# Design review: a minibinder for a peptidase inhibitor family I36 protein

The target was a peptidase inhibitor family I36 protein.

Target sequence: MRVKRVIASSAAAAALVTAGLAATAAPAEAAWTCPSTKLCAYLNLNGVGDPGEVAGNNTNLKQYAKFAGAESLYNHGTQCAVTVYSELNYGGRSYRMLRGDKVNLNGTAFWHHTYSNQWCV

Starting binder sequence: MKYKFTAKIKKEENYVQILYTLENEDGEALFEVESIQEPPENVSEEEIEKLIEEQKEQFKKIFGVEELEEEIEEQ

Structure prediction before any mutation:
């Protein structure tokens, strides 16, 4: 199944494309909430909802529901990229998220499968 | 026909936003990344170019693509 993102990551595009009774903009909760210095994971696309947050290197993010079920990630680190891995112990596929990167994981090996992370690699 | 990598740069008062998209040969978006760089005074043109090049190479790696069409747009 091809995934077409009609909802861009920055798009409350539903608010711009209203047919009939449109999707009204929900009361804005700030998307992508993430404390500085953390890697954050969300159970929804576009950084929606309360994040799971981690600092440092973690060999087992699977223990955290928001990483095990991650649909989007945000590197709010201040110094380095963070590499995420699809398996425990830095195994599997890897993706090096640059500082400030916000990403939706659908269509990647990390969708519901972000199991370890390592900073500065 | 090649996959297309796009980087759209928007300089705001308090940050620089770079919106990256990878499209397949049919024009379907496969992957999108929003990069927020703060503070904007620390983000030179040279740093933006390095960020874009690094992100492009990551997209190639993630999707197993050897060559991309590249489009860089400043807003």
């Amino acid at each position: 199944m091809r995934v077409k993102r009609v909802i861009a990551s920055s798009a409350a595009a539903a608010a711009l494309v209203t047919a009939g009774l449109a999707a009204t903009a929900a009361p804005a909760e700030a998307a992508w909430t993430c404390p500085s210095t953390k890697l954050c994971a969300y159970l929804n696309l576009n950084g929606v909802g309360d994040p799971g947050e981690v600092a440092g290197n973690n060999t087992n993010l699977k223990q955290y529901a928001k990483f095990a079920g991650a649909e989007s990630l945000y590197n709010h680190g201040t110094q380095c990229a963070v590499t995420v891995y699809s398996e425990l112990n830095y195994g599997g596929r890897s993706y090096r998220m640059l500082r400030g990167d916000k990403v939706n994981l659908n269509g990647t090996a990390f969708w519901h499968h972000t199991y370890s992370n390592q900073w500065c690699v | 026909m090649k996959y297309k990598f796009t980087a759209k740069i928007k300089k705001e008062e308090n940050y620089v936003q770079i919106l990256y998209t990878l499209e397949n040969e049919d024009g379907e978006a496969l992957f999108e990344v929003e990069s927020i760089q703060e503070p904007p005074e620390n983000v030179s043109e040279e740093e933006i170019e390095k960020l874009i090049e690094e992100q492009k190479e990551q997209f190639k790696k993630i999707f197993g693509v050897e060559e991309l069409e590249e489009e860089i747009e400043e807003q």

All structures and effects on binding described here were computed, not measured.

## Design 1: E32A/V33I

Both mutations fell in the binder's third strand, where E32 grazed target K102, V103 and N104, and V33 rested against target D101 and V103. With E32A/V33I in the sequence, predicted affinity was far lower, so the starting sequence remained the working design. No reliable binding pose emerged. Isoleucine's extra carbon may have crowded the interface, but the loss of the glutamate could also have mattered.

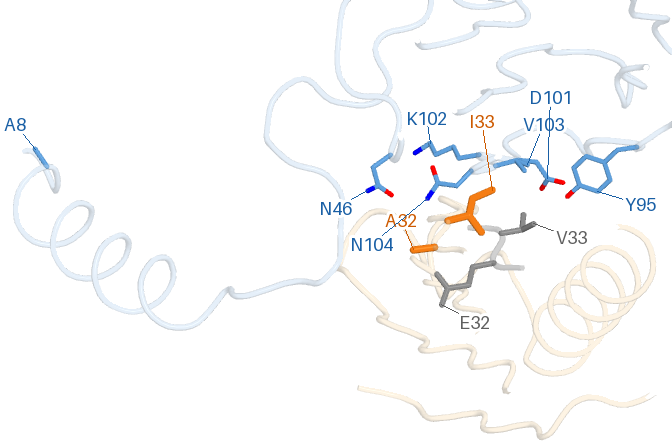
E32A/V33I near target D101, K102, V103 and N104, with old side chains in gray, new ones in orange and target residues in blue. Here and below, any dashes link polar atoms that lie close in one sampled model; the text follows the consensus of the predictions, so the two can differ.

## Design 2: E28D/F31Q/V33I

Binder loop residue E28 brushed target R2. In the third strand, F31 lay against target Y95, V103 and T108, and V33 against D101 and V103. The combination made a much worse predicted binder and was dropped. It could not be placed with confidence. Polar glutamine probably covered the target's nonpolar surface less well than phenylalanine, although V33I was again a suspect.

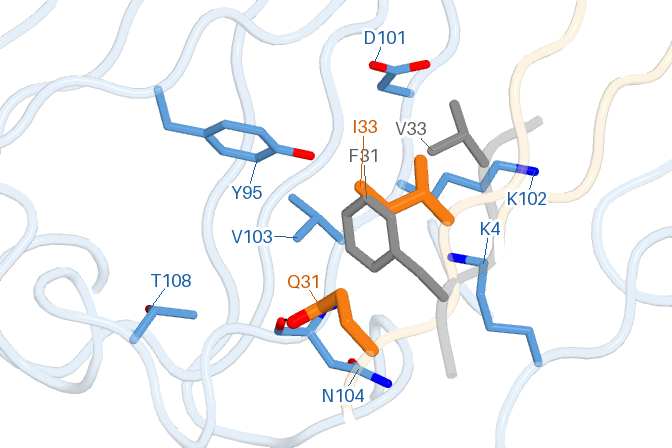
F31Q and V33I beside target Y95, D101, V103 and T108.

## Design 3: L19H/E32W/E34D

L19, in the binder's second strand, had no lasting target contact, and E32 only skimmed the surface. E34 met target K102 through a backbone hydrogen bond, packing and a salt bridge. Against the working design, this variant was computed to be far worse and was discarded. Its pose was uncertain. A shorter aspartate might have reached the lysine poorly, tryptophan might have been too bulky, or histidine might have unsettled the fold.

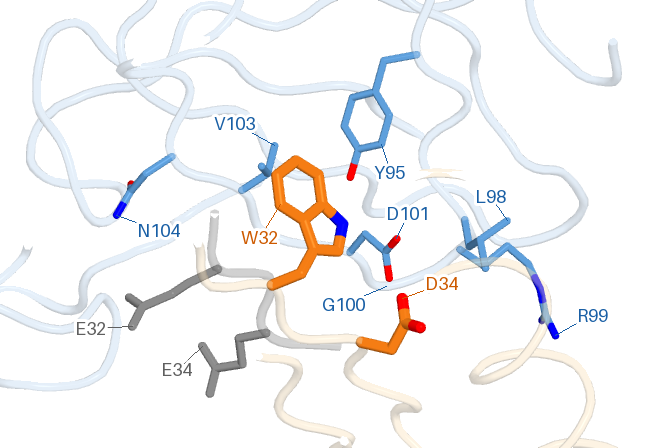
E32W and E34D, overlaid on the earlier pose, near target G100, D101, V103 and N104.

## Design 4: L51Y

L51, in the binder's first helix, made only glancing contact with target L98. With tyrosine swapped in, the binder was predicted to bind about as well as the working design, which stayed unchanged. Y51 packed against L98 and the pose shifted. Binder E38 gained a salt bridge to target R99 and binder Q55 a hydrogen bond to target Y95, while binder E54 lost its packing against L98. The gains and losses may have cancelled.

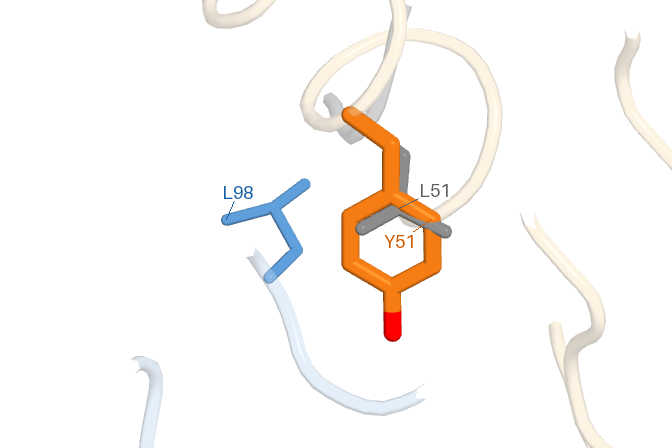
L51Y next to target L98.

## Design 5: I9V

I9 sat in the binder's first strand and did not consistently touch the target. The I9V variant gained predicted affinity and became the working design. Valine, one carbon smaller, made no steady contact either, so the contacts did not explain the gain.

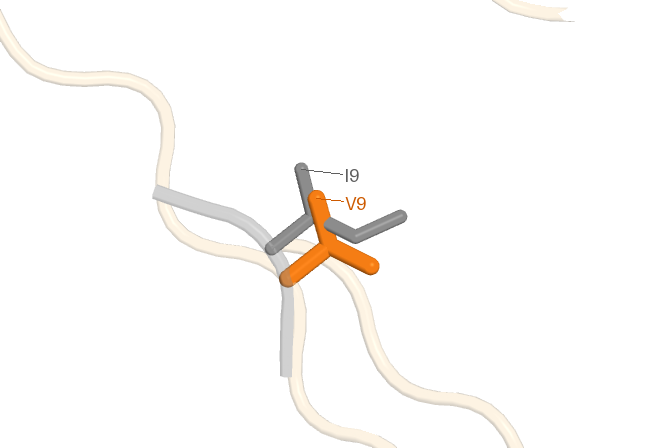
I9V, with no target residue close enough to draw.

## Design 6: E34Y/Q58D

In the working design, binder E34 shared a backbone hydrogen bond with target K102. Helix residue Q58 leaned on target R96 and hydrogen-bonded to its backbone. The E34Y/Q58D change badly hurt modelled binding and was not kept. No dependable pose remained. Tyrosine removed a negative charge near K102, and aspartate lacked glutamine's hydrogen-bond donor; either could have been responsible.

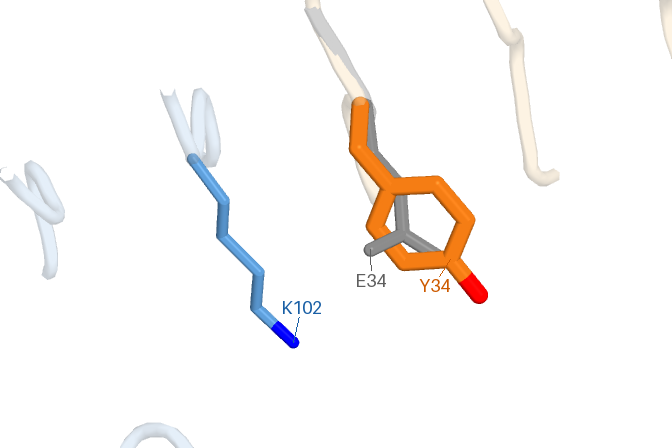
E34Y, overlaid on the earlier pose, beside target K102.

## Design 7: Q58N

This mutation shortened the binder's helix residue Q58, which touched target R96 and bonded to its backbone. Once Q58N was in the sequence, predicted affinity was higher, and the mutation joined I9V in the working design. N58 preserved both interactions with R96 and also packed against target Y95. The shorter amide may have fitted more snugly while keeping the same hydrogen-bonding chemistry.

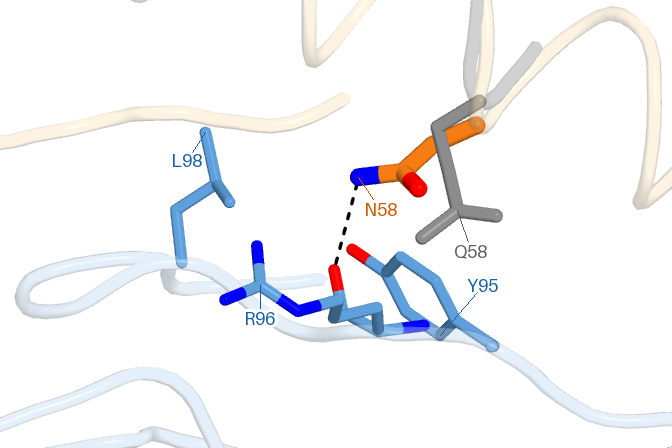
Q58N with target Y95, R96 and L98.

## Design 8: Q37K

Q37, in the binder's third strand, hydrogen-bonded to the backbone of target R99. Q37K gave a far worse predicted binder and was set aside. Lysine kept the hydrogen bond but brought a positive charge close to the arginine, and binder E54 no longer packed against target L98. Charge repulsion was the likely cause.

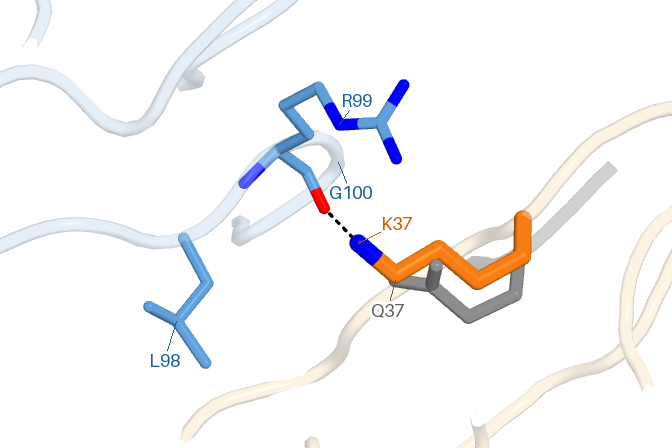
Q37K near target L98, R99 and G100.

## Design 9: L51P/E54Y/N58F

Along the binder's helix, L51 grazed target L98, while E54 packed against L98 and formed a salt bridge with target R96. N58 touched target Y95 and R96 and bonded to the R96 backbone. Relative to the working design, the prediction was much worse, and none of these mutations was retained. The complex had no convincing pose. Proline could have distorted the helix, and the aromatic side chains probably could not replace the polar interactions with R96.

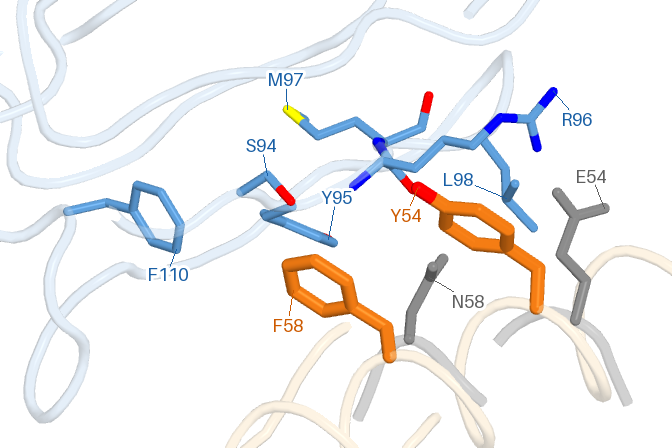
E54Y and N58F, overlaid on the earlier pose, near target Y95, R96 and L98.

## Design 10: E23D/F31Y

Binder E23, in the second strand, had no stable target contact, whereas F31 covered target Y95, V103 and T108. Swapping in E23D/F31Y left a much weaker predicted binder, which was dropped. Its placement was unreliable. Tyrosine's hydroxyl may have been costly to bury in that patch, although an indirect effect of E23D could not be excluded.

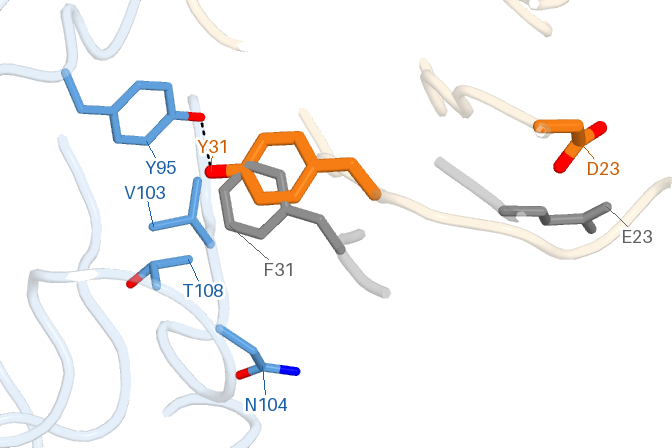
E23D/F31Y, shown with target Y95, V103, N104 and T108.

## Design 11: N58Q/I62P/G64K

In the binder's helix, N58 engaged target Y95 and R96, while I62 packed against target Y95 and T108 and hydrogen-bonded through its backbone to R93. Binder loop residue G64 scarcely reached R93. The variant lost a great deal of predicted affinity and was not carried forward. No clear pose was found. Restoring Q58 presumably gave up the earlier gain, but glutamine had supported a pose before. Proline's tendency to break helices and a new lysine near R93 were likelier explanations.

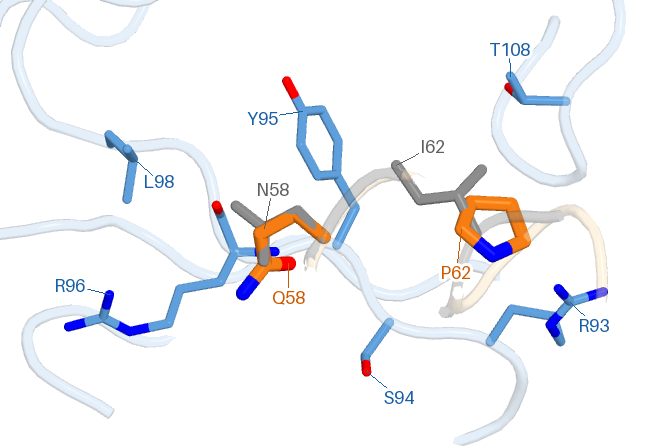
N58Q and I62P, overlaid on the earlier pose, near target R93, Y95, R96 and T108.

## Design 12: I62D

Here the only residue mutated was binder I62, which lay against target Y95 and T108 with its backbone bonded to R93. The change severely hurt computed binding, and isoleucine stayed. The variant had no trustworthy pose. Aspartate is smaller and charged, so the result suggested that this patch needed hydrophobic cover, despite the nearby arginine.

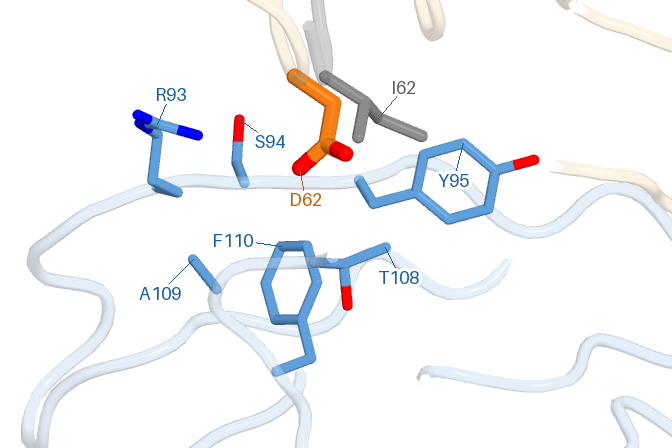
I62D near target R93, Y95 and T108.

## Design 13: Y20F/L30I

Binder Y20, in the second strand, made no regular contact with the target, and L30, in the third, lightly touched target N106. With both mutations in place, predicted affinity rose, and they entered the working design. Neither new residue held a steady contact, and binder F31 lost its packing against target Y95. The contacts offered no explanation, and neither mutation could be credited alone.

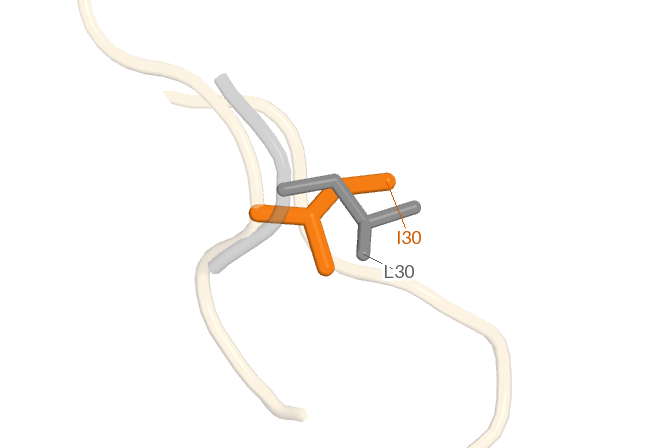
L30I, with no target residue within drawing range.

## Design 14: E45D/L51Y

Both positions lay in the binder's helix, where E45 had no persistent target contact and L51 just reached target L98. The pair made a far poorer predicted binder and was rejected. In a shifted pose, Y51 packed against L98 and hydrogen-bonded to target D101 and the R99 backbone, so new contacts did not ensure a better prediction. Since L51Y had been roughly neutral earlier, the loss might have come from E45D, aspartate being a poorer helix former, or from tyrosine behaving differently in the updated sequence.

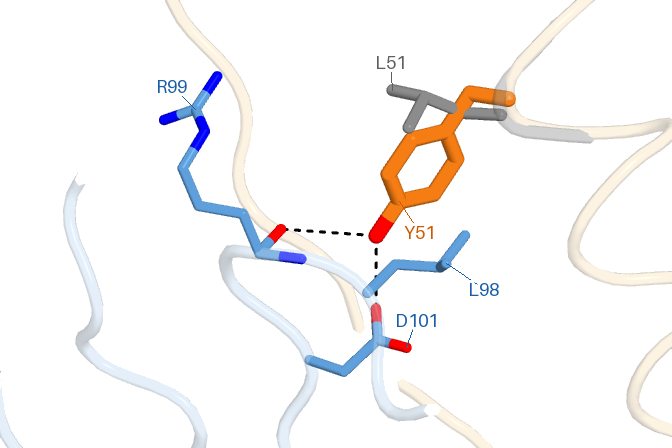
L51Y with target L98, R99 and D101.

## Design 15: Q17R/A29V/N42E

Binder Q17 sat in the second strand, and A29 and N42 in loops, all without sustained target contact. Compared with the working design, this variant was predicted to bind better and took its place. The new residues also made no steady contacts, but binder E34 regained the salt bridge to target K102 seen in the starting design. An indirect effect on shape or charge distribution was plausible, though the mutations were not tested separately.

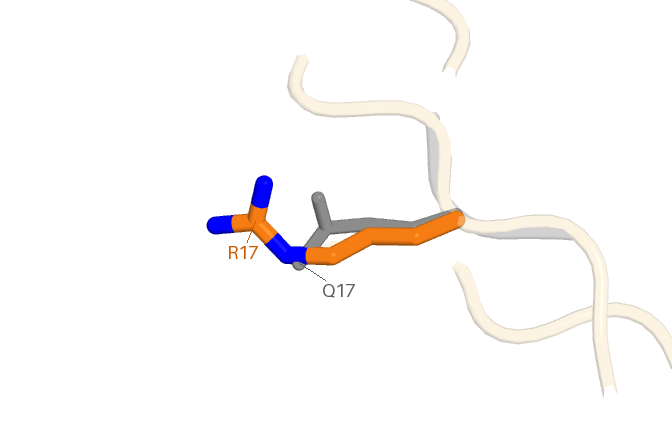
Q17R, with no target residue near enough to show.

## Design 16: N58L/I62E

On the binder's helix, N58 rested against target R96 and bonded to its backbone, while I62 covered target Y95 and T108. With N58L/I62E swapped in, the binder ended up far weaker in the prediction and was discarded. Its pose could not be established. Leucine had no side-chain group for the hydrogen bond, and glutamate put a charge where aspartate had already fared poorly, so both may have contributed.

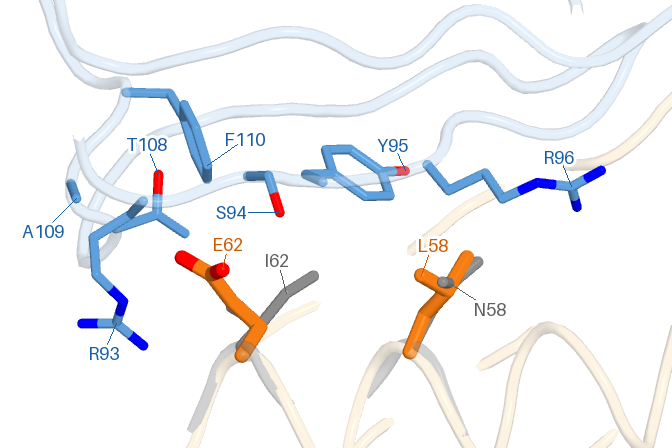
N58L/I62E, overlaid on the earlier pose, near target Y95, R96 and T108.

## Design 17: V33M

V33, in the binder's third strand, sat against target D101 and V103. The V33M variant lost much of its predicted affinity, and valine was retained. Methionine touched the same residues, so the contacts alone did not account for the loss. A site too tight for larger side chains would fit both this result and the designs containing V33I, although those carried other mutations.

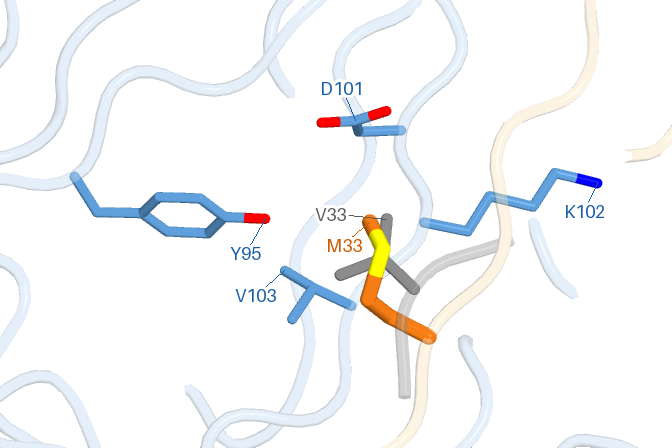
V33M beside target Y95, D101, K102 and V103.

## Final design: I9V/Q17R/Y20F/A29V/L30I/N42E/Q58N

Design 15 was the best overall, with a confidently modelled interface and far better predicted binding than the start. Of its mutations, only Q58N was in steady contact with the target.

Final binder sequence: MKYKFTAKVKKEENYVRILFTLENEDGEVIFEVESIQEPPEEVSEEEIEKLIEEQKENFKKIFGVEELEEEIEEQ

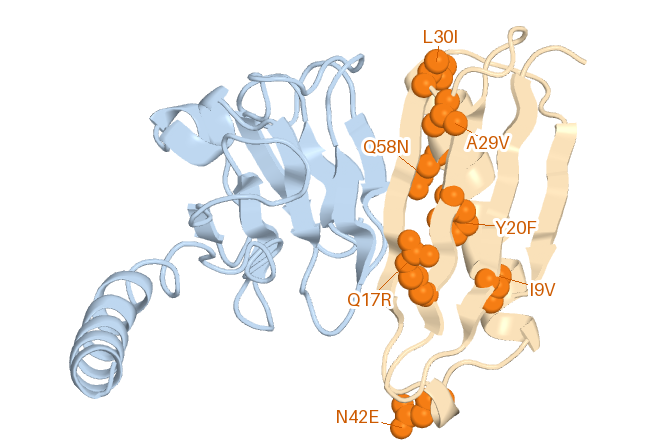
The final complex, with the target in pale blue, the binder in pale orange and side chains that differ from the start as orange spheres.

## What the predictions favored

The predictions favored a binder strand paired with the target's edge, through backbone hydrogen bonds from E34 to target K102 and from I36 to target G100. Along that strand, the preferred side chains were phenylalanine at 31 over target V103 and T108, a compact valine at 33, glutamate at 34 facing K102, and neutral glutamine at 37 beside target R99. Binder S35 and, from the helix, Q55 hydrogen-bonded to target D101, but neither was varied.

On the helix, the best design used glutamate at 54 to pair with target R96, a short amide at 58 for the R96 backbone, and hydrophobic isoleucine at 62 against target Y95 and T108. Binder K61, also never varied, bonded to target R93 and S94.

Single mutations argued most clearly against methionine at 33, a positive charge at 37 and an acid at 62. Combined mutations, less conclusively, argued against polar groups at 31, replacing E34, losing the amide at 58 and putting proline in the helix. Overall, the predictions favored preserving the chemistry of this interface and seeking further gains at positions outside it.